# Substitutions in a minibinder against ribosomal protein L19

An arginine, flanked in its strand by a glutamate and an isoleucine, marks the site examined here on 50S ribosomal protein L19 from the Patescibacteria group. The binder was a helical miniprotein of 63 residues.

Target sequence: MANQVDVAGKKISIGDIVTINQKITEKDHEREQTFEGRVIAIKGSENSRTFTVRKVGAMNIGVERIFPANLPTITKIEVKKSIPVRRAKLYYLRKQI

Starting binder sequence: MSKEEKIKEVIKLYKMAQAQQKAAVKLLPANPNGKNPDLYRAIFILMVIMDDLEKILEELAEQ

Co-folded model of the target and the binder:
């Protein structure tokens, strides 16, 4: 059970609000894309570790993306907001009941 | 095809791509050293598809 994962030199925790930058190389162009949302899951073993980020997109649609932690296209990840593990655990227990 | 019908089709395509990514990620435990670049490339390509579909949806919502 993993509560943290290292991505692009940063330590990421469940509950964090993150901004993920990826560089996409096309035939004769490079383009960048950015995805911002909340880390809702960290799964897998050390060599296959993934993290899931969720946001609300256009037309109020829930959007989730699953990122392999070692995906080479990730050029930068920033933590915009971090919730302490202890607070996140207490909040989680309240919602379960 | 109406605007509303186009939006519904784009959402459907997005959810199909998302489901494919979830399925592909399940194969990662069978690749312990990350020496299957085709799998990582497939997951990455599905992210590109989802990003483009989100842009199309944003454009439709602004019409």
């Amino acid at each position: 059970m993993a509560n943290q994962v290292d991505v692009a030199g940063k330590k990421i925790s469940i509950g964090d609000i993150v901004t993920i930058n990826q560089k996409i190389t096309e035939k004769d162009h490079e383009r960048e894309q950015t995805f911002e949302g909340r880390v809702i899951a960290i799964k897998g073993s050390e060599n296959s570790r993934t993290f899931t980020v969720r946001k609300v997109g256009a037309m109020n649609i829930g959007v989730e993306r699953i990122f392999p932690a070692n995906l080479p296209t990730i050029t930068k990840i920033e933590v915009k907001k971090s919730i302490p593990v202890r607070r996140a655990k207490l909040y989680y227990l309240r919602k379960q009941i | 095809m109406s605007k509303e019908e186009k939006i519904k089709e784009v959402i459907k395509l997005y959810k199909m791509a998302q489901a494919q990514q979830k399925a592909a990620v399940k194969l990662l435990p069978a690749n312990p050293n990350g020496k299957n670049p085709d799998l990582y490339r497939a997951i990455f390509i599905l992210m590109v598809i989802m990003d483009d579909l989100e842009k199309i949806l944003e454009e439709l919502a602004e019409q």

All structures and outcomes below were computed rather than measured. Each trial made substitutions in the parent, the best binder up to that point.

## Trial 1: Ile45Tyr and Val48Ser

In the binder's second helix, Ile45 had no persistent partner, while Val48 lay against target Arg31. The substitutions were predicted to be harmless but no better, and were not kept. Tyr45 reached target Ile24, Glu26 and Arg31, and Ser48 hydrogen-bonded to target Gln33. Packing lost elsewhere may have offset these gains.

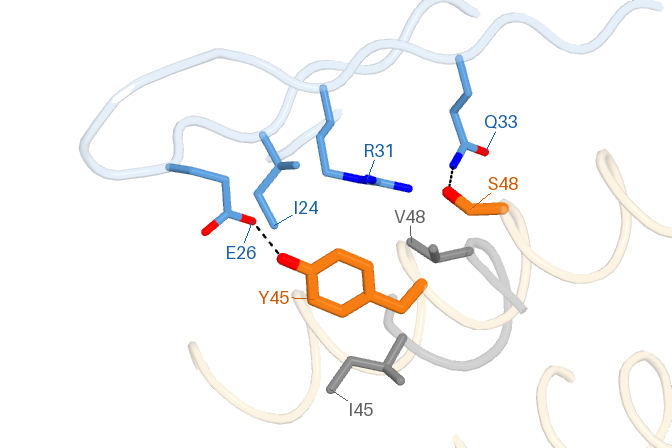
Val48Ser and Ile45Tyr, with old side chains in gray, new ones in orange, and target Ile24, Glu26, Arg31 and Gln33 in blue. Throughout, dashed lines are the polar contacts of just the one model drawn; the discussion ignores those that don't recur across predictions.

## Trial 2: Glu58Ile and Ala61Phe

Near the end of the second helix, Glu58 grazed target Ala58, and Ala61 rested on target Met59. Predicted affinity fell. The hydrophobic replacements found no new partners, and binder Glu54 lost its salt bridge to target Arg65, a possible cause.

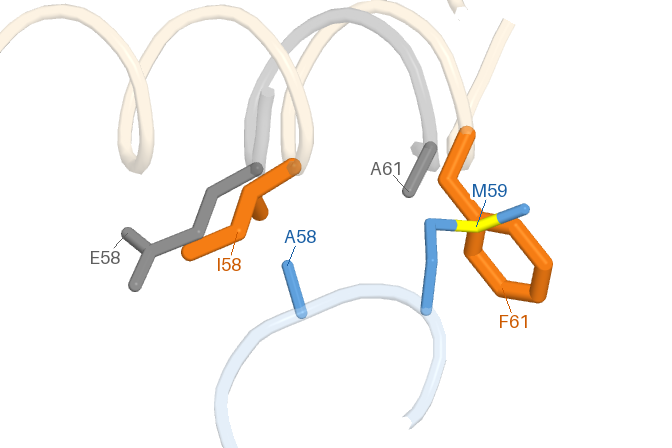
Ala61Phe and Glu58Ile beside target Ala58 and Met59.

## Trial 3: Ile7Phe and Asp51Gln

Ile7, in the first helix, touched target Met59. Asp51, in the second, contacted target Gln33 and formed a salt bridge with target Arg65. The modelled interface deteriorated. Both replacements kept their packing partners, but neutral glutamine could not preserve the salt bridge, which was probably the costlier change.

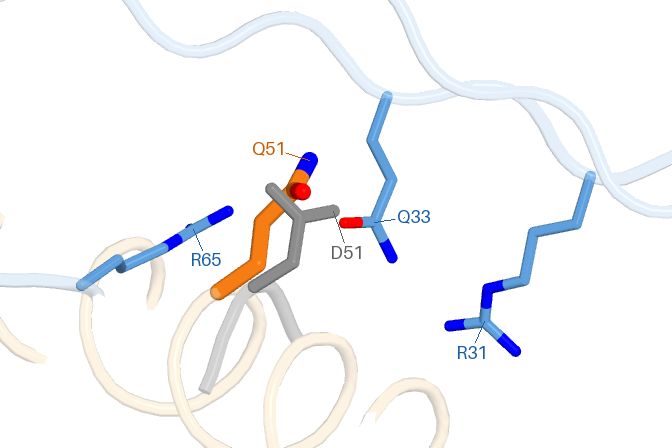
Asp51Gln with target Arg31, Gln33 and Arg65.

## Trial 4: Gln18Glu and Met47Gly

Gln18, in the first helix, hydrogen-bonded to the backbone of target Glu64, while Met47, in the second, covered target Phe67 and Leu71. The pair was expected to hurt. Glu18 kept the bond but brought negative charge near that glutamate, and glycine gave up the methionine's packing. Either could have contributed.

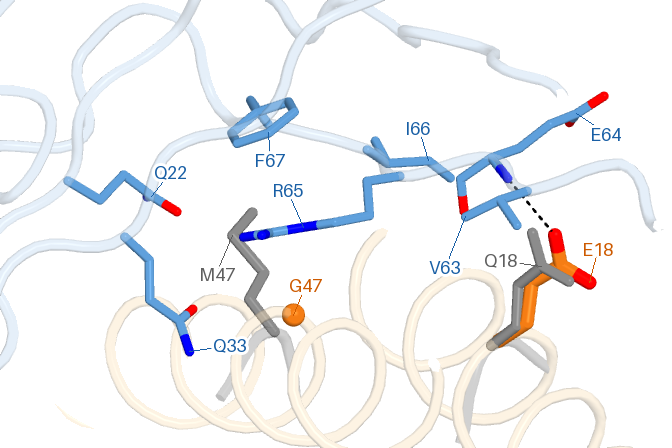
Met47Gly and Gln18Glu along target residues Val63 to Phe67.

## Trial 5: Gln18Lys and Pro32Thr

Gln18 bonded to the backbone of target Glu64, and Pro32, in the binder's loop, brushed target Asn47. The substitutions were predicted to be harmful. Lys18 traded the backbone bond for a salt bridge with the same glutamate, and Thr32 made no lasting contact. The trade may have been poor, or the loop may have missed proline's rigidity.

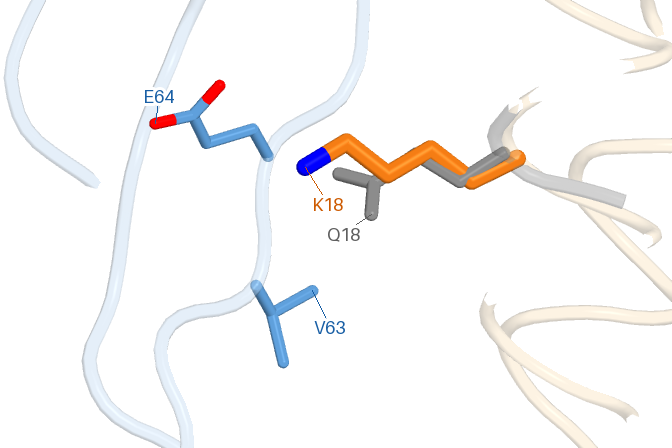
Gln18Lys near target Val63 and Glu64.

## Trial 6: Lys15Arg and Pro29Val

In the first helix, Lys15 lacked a stable partner and Pro29 only skimmed target Ser48. Predicted affinity rose, and this design became the parent. Arg15 hydrogen-bonded to the backbone of target Gly62, and Val29 settled against target Ser48 as the binder's pose shifted. Arginine's reach and valine's branched surface may both have helped.

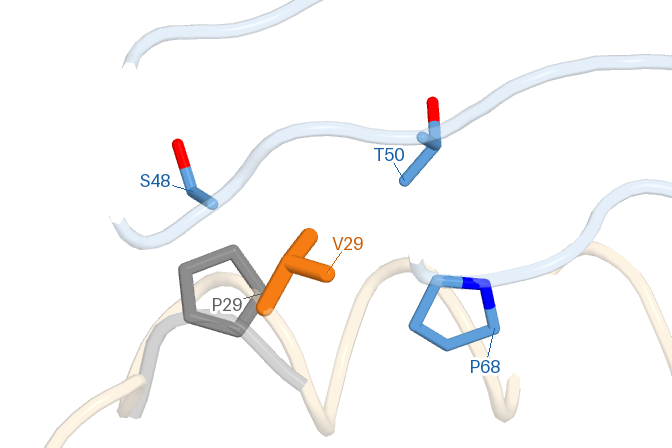
Pro29Val with target Ser48, Thr50 and Pro68, the old binder superimposed on the new pose.

## Trial 7: Met47Phe and Asp51Leu

Met47 now lay against target Gln33, Arg65 and Phe67, and its backbone bonded to that arginine, which also paired with Asp51. The modelled interface deteriorated sharply. Phe47 contacted target Gln22, Arg65, Phe67 and Leu71, and Leu51 met target Gln33, but both polar links to the arginine vanished. Hydrophobic packing apparently could not replace them.

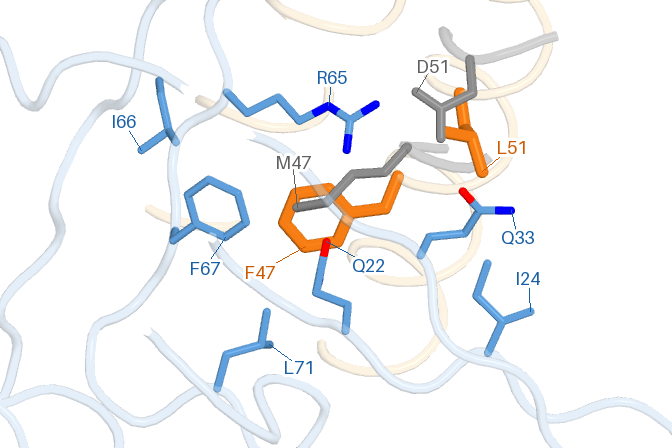
Met47Phe and Asp51Leu among target Gln22, Gln33, Arg65, Phe67 and Leu71.

## Trial 8: Gln21Arg and Met47Gly

Gln21, in the first helix, hydrogen-bonded to the backbone of target Ile66, close to where Met47 touched target Gln33, Arg65 and Phe67. The pair was expected to enhance affinity greatly, and both substitutions were carried forward.

Arg21 kept the backbone bond and packed against target Arg65 despite their like charges, as the flat guanidinium groups of arginines can. Gly47 retained a backbone bond to target Arg65, and binder Phe44 gained one to target Gln33. Because Met47Gly had belonged to an unfavorable pair in trial 4, its value probably depended on context: here it may have made room for Arg21.

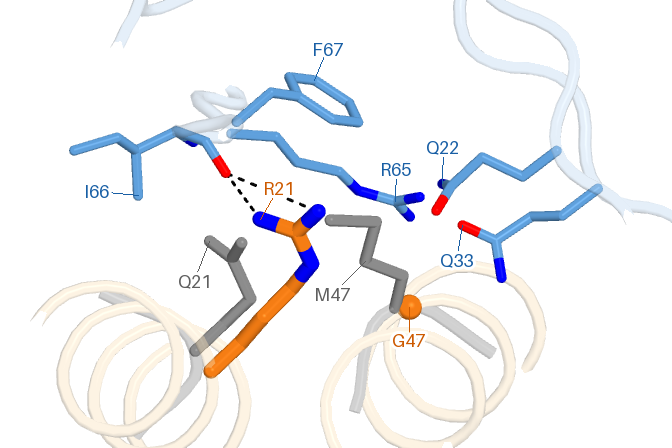
Met47Gly and Gln21Arg with target Gln33, Arg65, Ile66 and Phe67.

## Trial 9: Ile45Tyr and Leu46Ala

Ile45 lightly touched target Arg31, and its neighbor Leu46 had no regular partner. Predicted affinity was essentially unchanged, so the parent stayed. Tyr45 hydrogen-bonded to target Glu26 and leaned on target Arg31. As in trial 1, these added contacts brought no evident benefit.

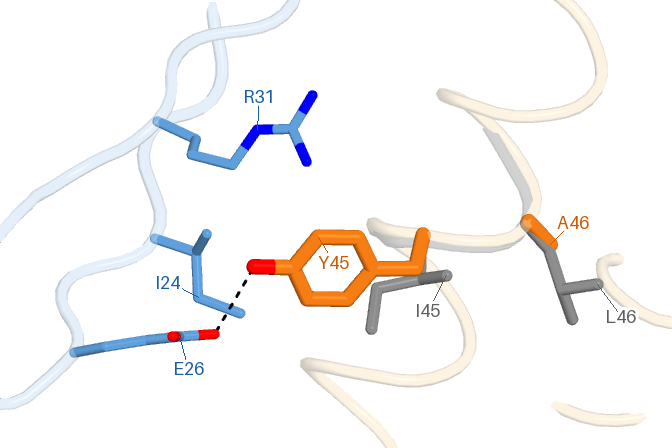
Ile45Tyr and Leu46Ala with target Ile24, Glu26 and Arg31.

## Trial 10: Gln18Glu and Leu28Ala

Gln18 still bonded to the backbone of target Glu64, while Leu28, further along the first helix, grazed target Pro68 and Leu71. The pair was predicted to be harmless, but was not adopted. Glu18 preserved the bond and Ala28 fell out of contact, suggesting that the leucine contributed little in this parent.

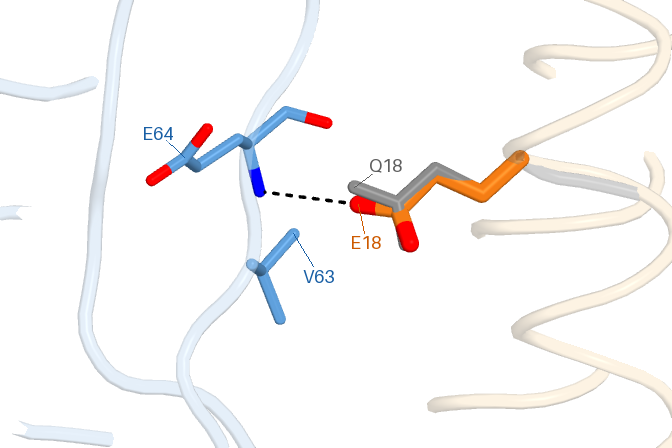
Gln18Glu beside target Val63 and Glu64.

## Trial 11: Arg21Glu and Asn33Ala

Arg21 lay against target Arg65 and bonded to the backbone of target Ile66, whereas loop residue Asn33 had no consistent contact. Predicted affinity fell. Ala33 stayed unengaged. Glu21 formed a salt bridge with target Arg65 but lost the backbone bond, and binder Gly47 and Asp51 lost their links to that arginine. The complementary charge seemingly displaced a better arrangement.

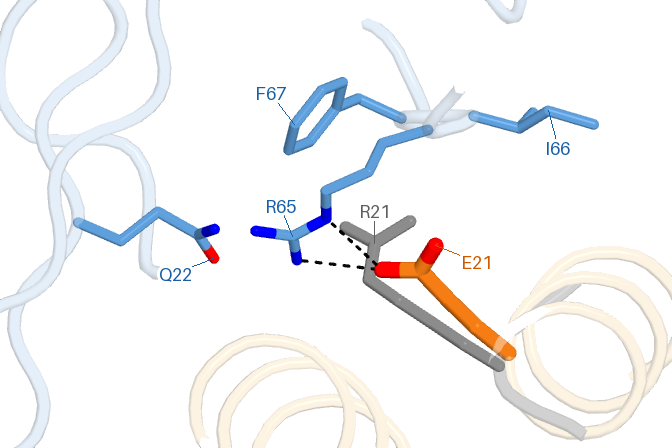
Arg21Glu with target Gln22, Arg65, Ile66 and Phe67.

## Trial 12: Tyr40Ser and Ile43Pro

Early in the second helix, Tyr40 rested on target Pro72 and Ile43 brushed target Leu71. The substitutions were expected to reduce affinity. Ser40 only skimmed target Leu71 and Thr73, and Pro43 had no lasting contact. Lost aromatic packing or proline's disruption of the helix could explain the decline.

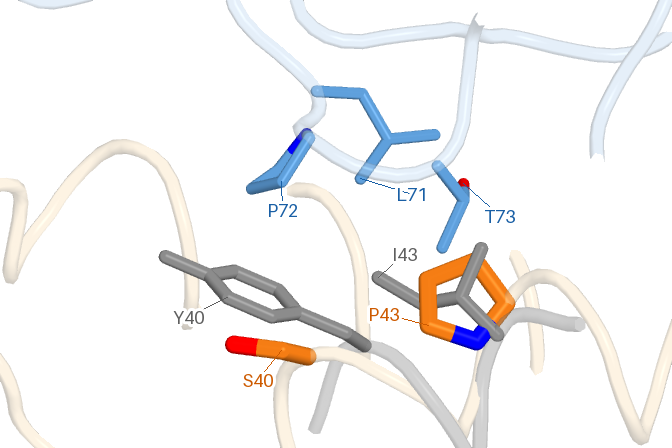
Tyr40Ser and Ile43Pro near target Leu71, Pro72 and Thr73.

## Trial 13: Val25Leu and Val48Lys

Val25, in the first helix, sat against target Ile66 and Pro68, while Val48 made glancing contact with target Arg31 and Gln33. Predicted affinity fell steeply. Leu25 kept both partners and Lys48 packed against target Gln33, but binder Val29 lost target Pro68, and binder Glu54 lost its bond to the backbone of target Ala58. The larger leucine may have displaced the binder, or lysine may have been repelled by target Arg31.

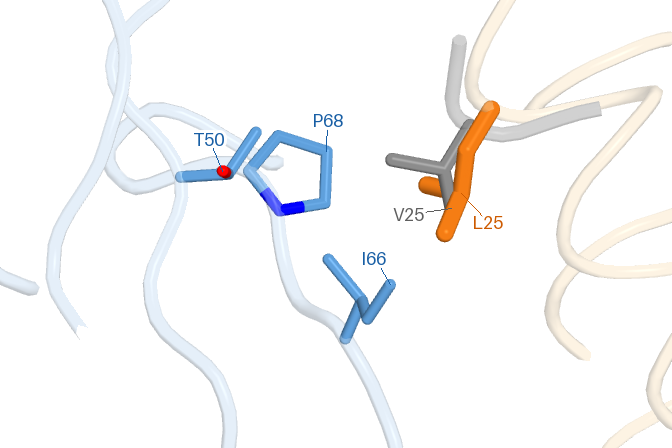
Val25Leu with target Thr50, Ile66 and Pro68.

## Trial 14: Arg21Gln and Ala24Leu

Arg21 engaged target Arg65 and Ile66, while Ala24, one turn away, had no regular target partner. The pair was predicted to be very harmful. Gln21 scarcely reached either target residue, and Leu24 added no contact. Losing the arginine's interactions was the likely cause, although leucine's bulk could also have disturbed the binder.

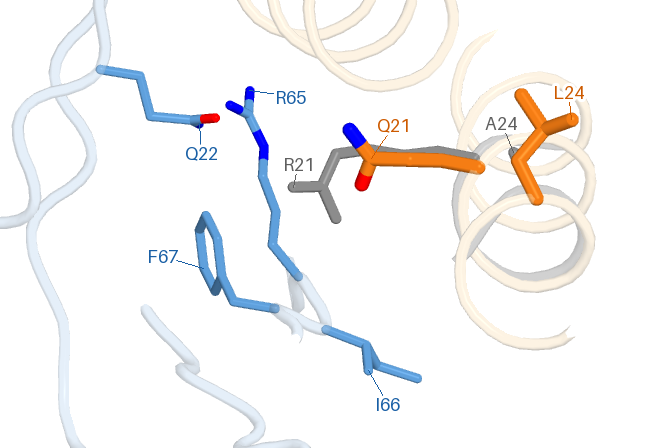
Arg21Gln and Ala24Leu with target Arg65, Ile66 and Phe67.

## Trial 15: Tyr14Asp and Arg41Trp

Tyr14, in the first helix, covered target Val63, and Arg41, in the second, formed a salt bridge with target Glu26. Predicted affinity held level, and the parent was retained. Asp14 kept only faint contact, while Trp41 spread across target Ile24, Glu26 and Arg31. Both positions may have been tolerant, or a gain may have cancelled a loss.

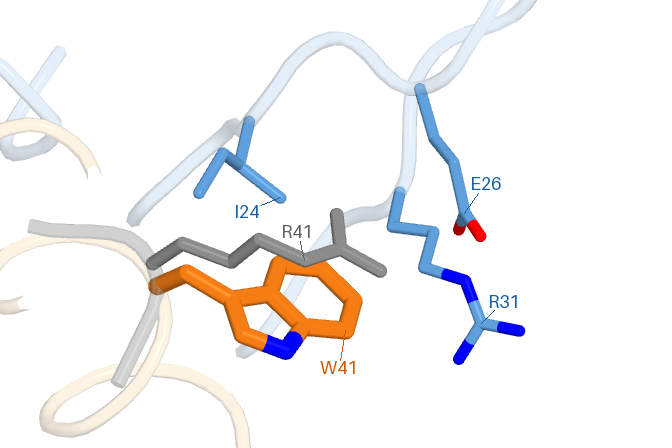
Arg41Trp beside target Ile24, Glu26 and Arg31.

## Trial 16: Arg41Lys and Ala61Glu

Arg41 paired with target Glu26, and Ala61 just reached target Met59. The substitutions were expected neither to help nor to hurt, and were not kept. Lys41 lost the salt bridge, while Glu61 packed against the methionine and bonded to its backbone. Together with trial 15, this suggested that the bridge was dispensable.

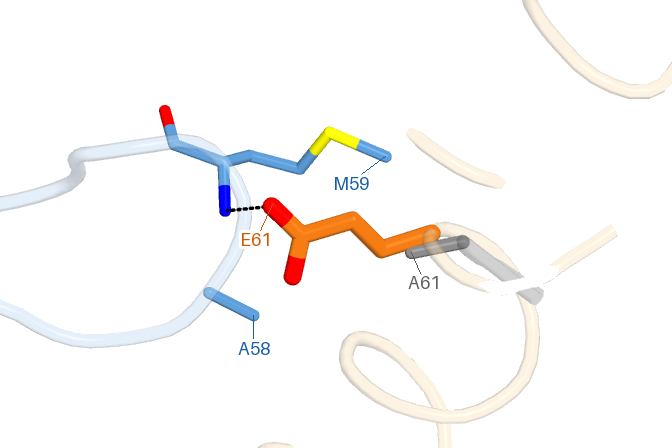
Ala61Glu near target Ala58 and Met59.

## Trial 17: Ile7Met and Asp51Trp

Ile7 contacted target Met59, and Asp51 held its salt bridge to target Arg65. The modelled interface deteriorated. Met7 preserved the packing, but Trp51 merely grazed the arginine. As with glutamine and leucine at position 51, the missing negative charge was a plausible cause.

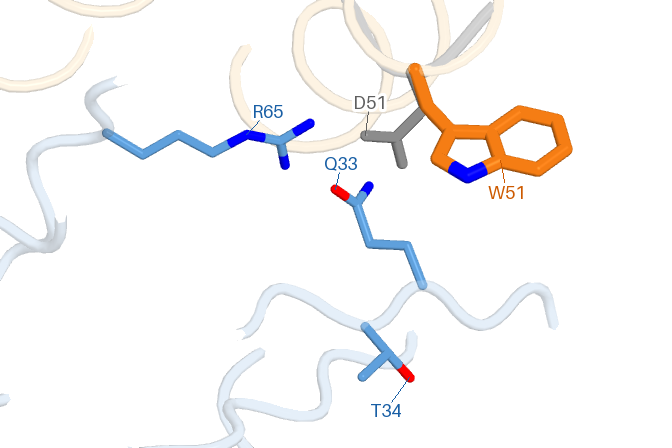
Asp51Trp with target Gln33, Thr34 and Arg65.

## Trial 18: Gln18Glu and Arg21Lys

Gln18 and Arg21 bonded to the target backbone at Glu64 and Ile66, respectively, and Arg21 also lay against target Arg65. Predicted affinity fell sharply. Both backbone bonds survived, but Lys21 lost the packing against the arginine. Since Gln18Glu had been tolerated in trial 10, lysine was the likelier cause, implying that arginine's shape mattered beyond its charge.

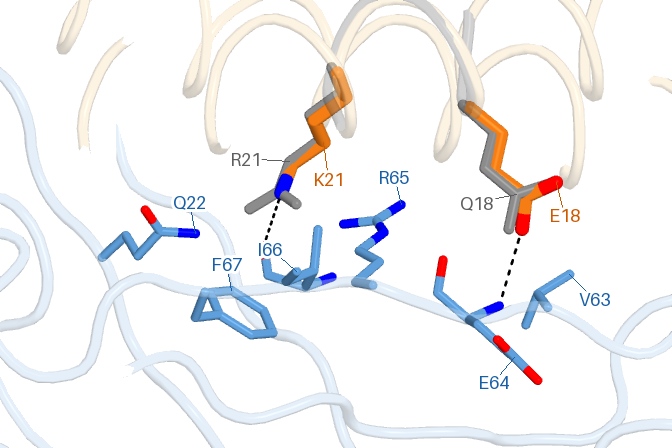
Arg21Lys and Gln18Glu along target residues Val63 to Phe67.

## The best design and what the target favors

The best design came from trial 8 and carried Lys15Arg, Gln21Arg, Pro29Val and Met47Gly. Its interface was modelled with confidence, and its predicted affinity was far above that of the starting binder.

Final binder sequence: MSKEEKIKEVIKLYRMAQAQRKAAVKLLVANPNGKNPDLYRAIFILGVIMDDLEKILEELAEQ

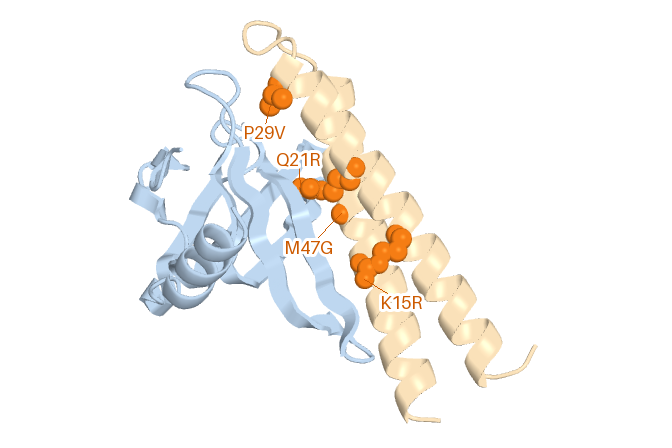
The final complex, with the target in pale blue, the binder in pale orange, and side chains that differ from the start as orange spheres.

The predictions favored a binder organized around target Arg65, with arginine at binder position 21 to pack against it, aspartate at 51 to pair with its charge, and glycine at 47 in combination with Arg21. Binder Arg15, Gln18 and Arg21 hydrogen-bonded along the target backbone at Gly62, Glu64 and Ile66. Compact hydrophobic side chains at binder positions 25 and 29 suited the surface around target Pro68, while aromatic ones at 40 and 44 covered target Pro72 and the strands bearing target Ile24 and Gln33.

The predictions disfavored designs with lysine, glutamine or glutamate in place of Arg21, an uncharged residue at 51, leucine at 25 with lysine at 48, or serine at 40 with proline at 43. Extra contacts from binder positions 41, 45 and 61 brought no net gain. Because substitutions were always made in pairs, these preferences at single positions remain inferences.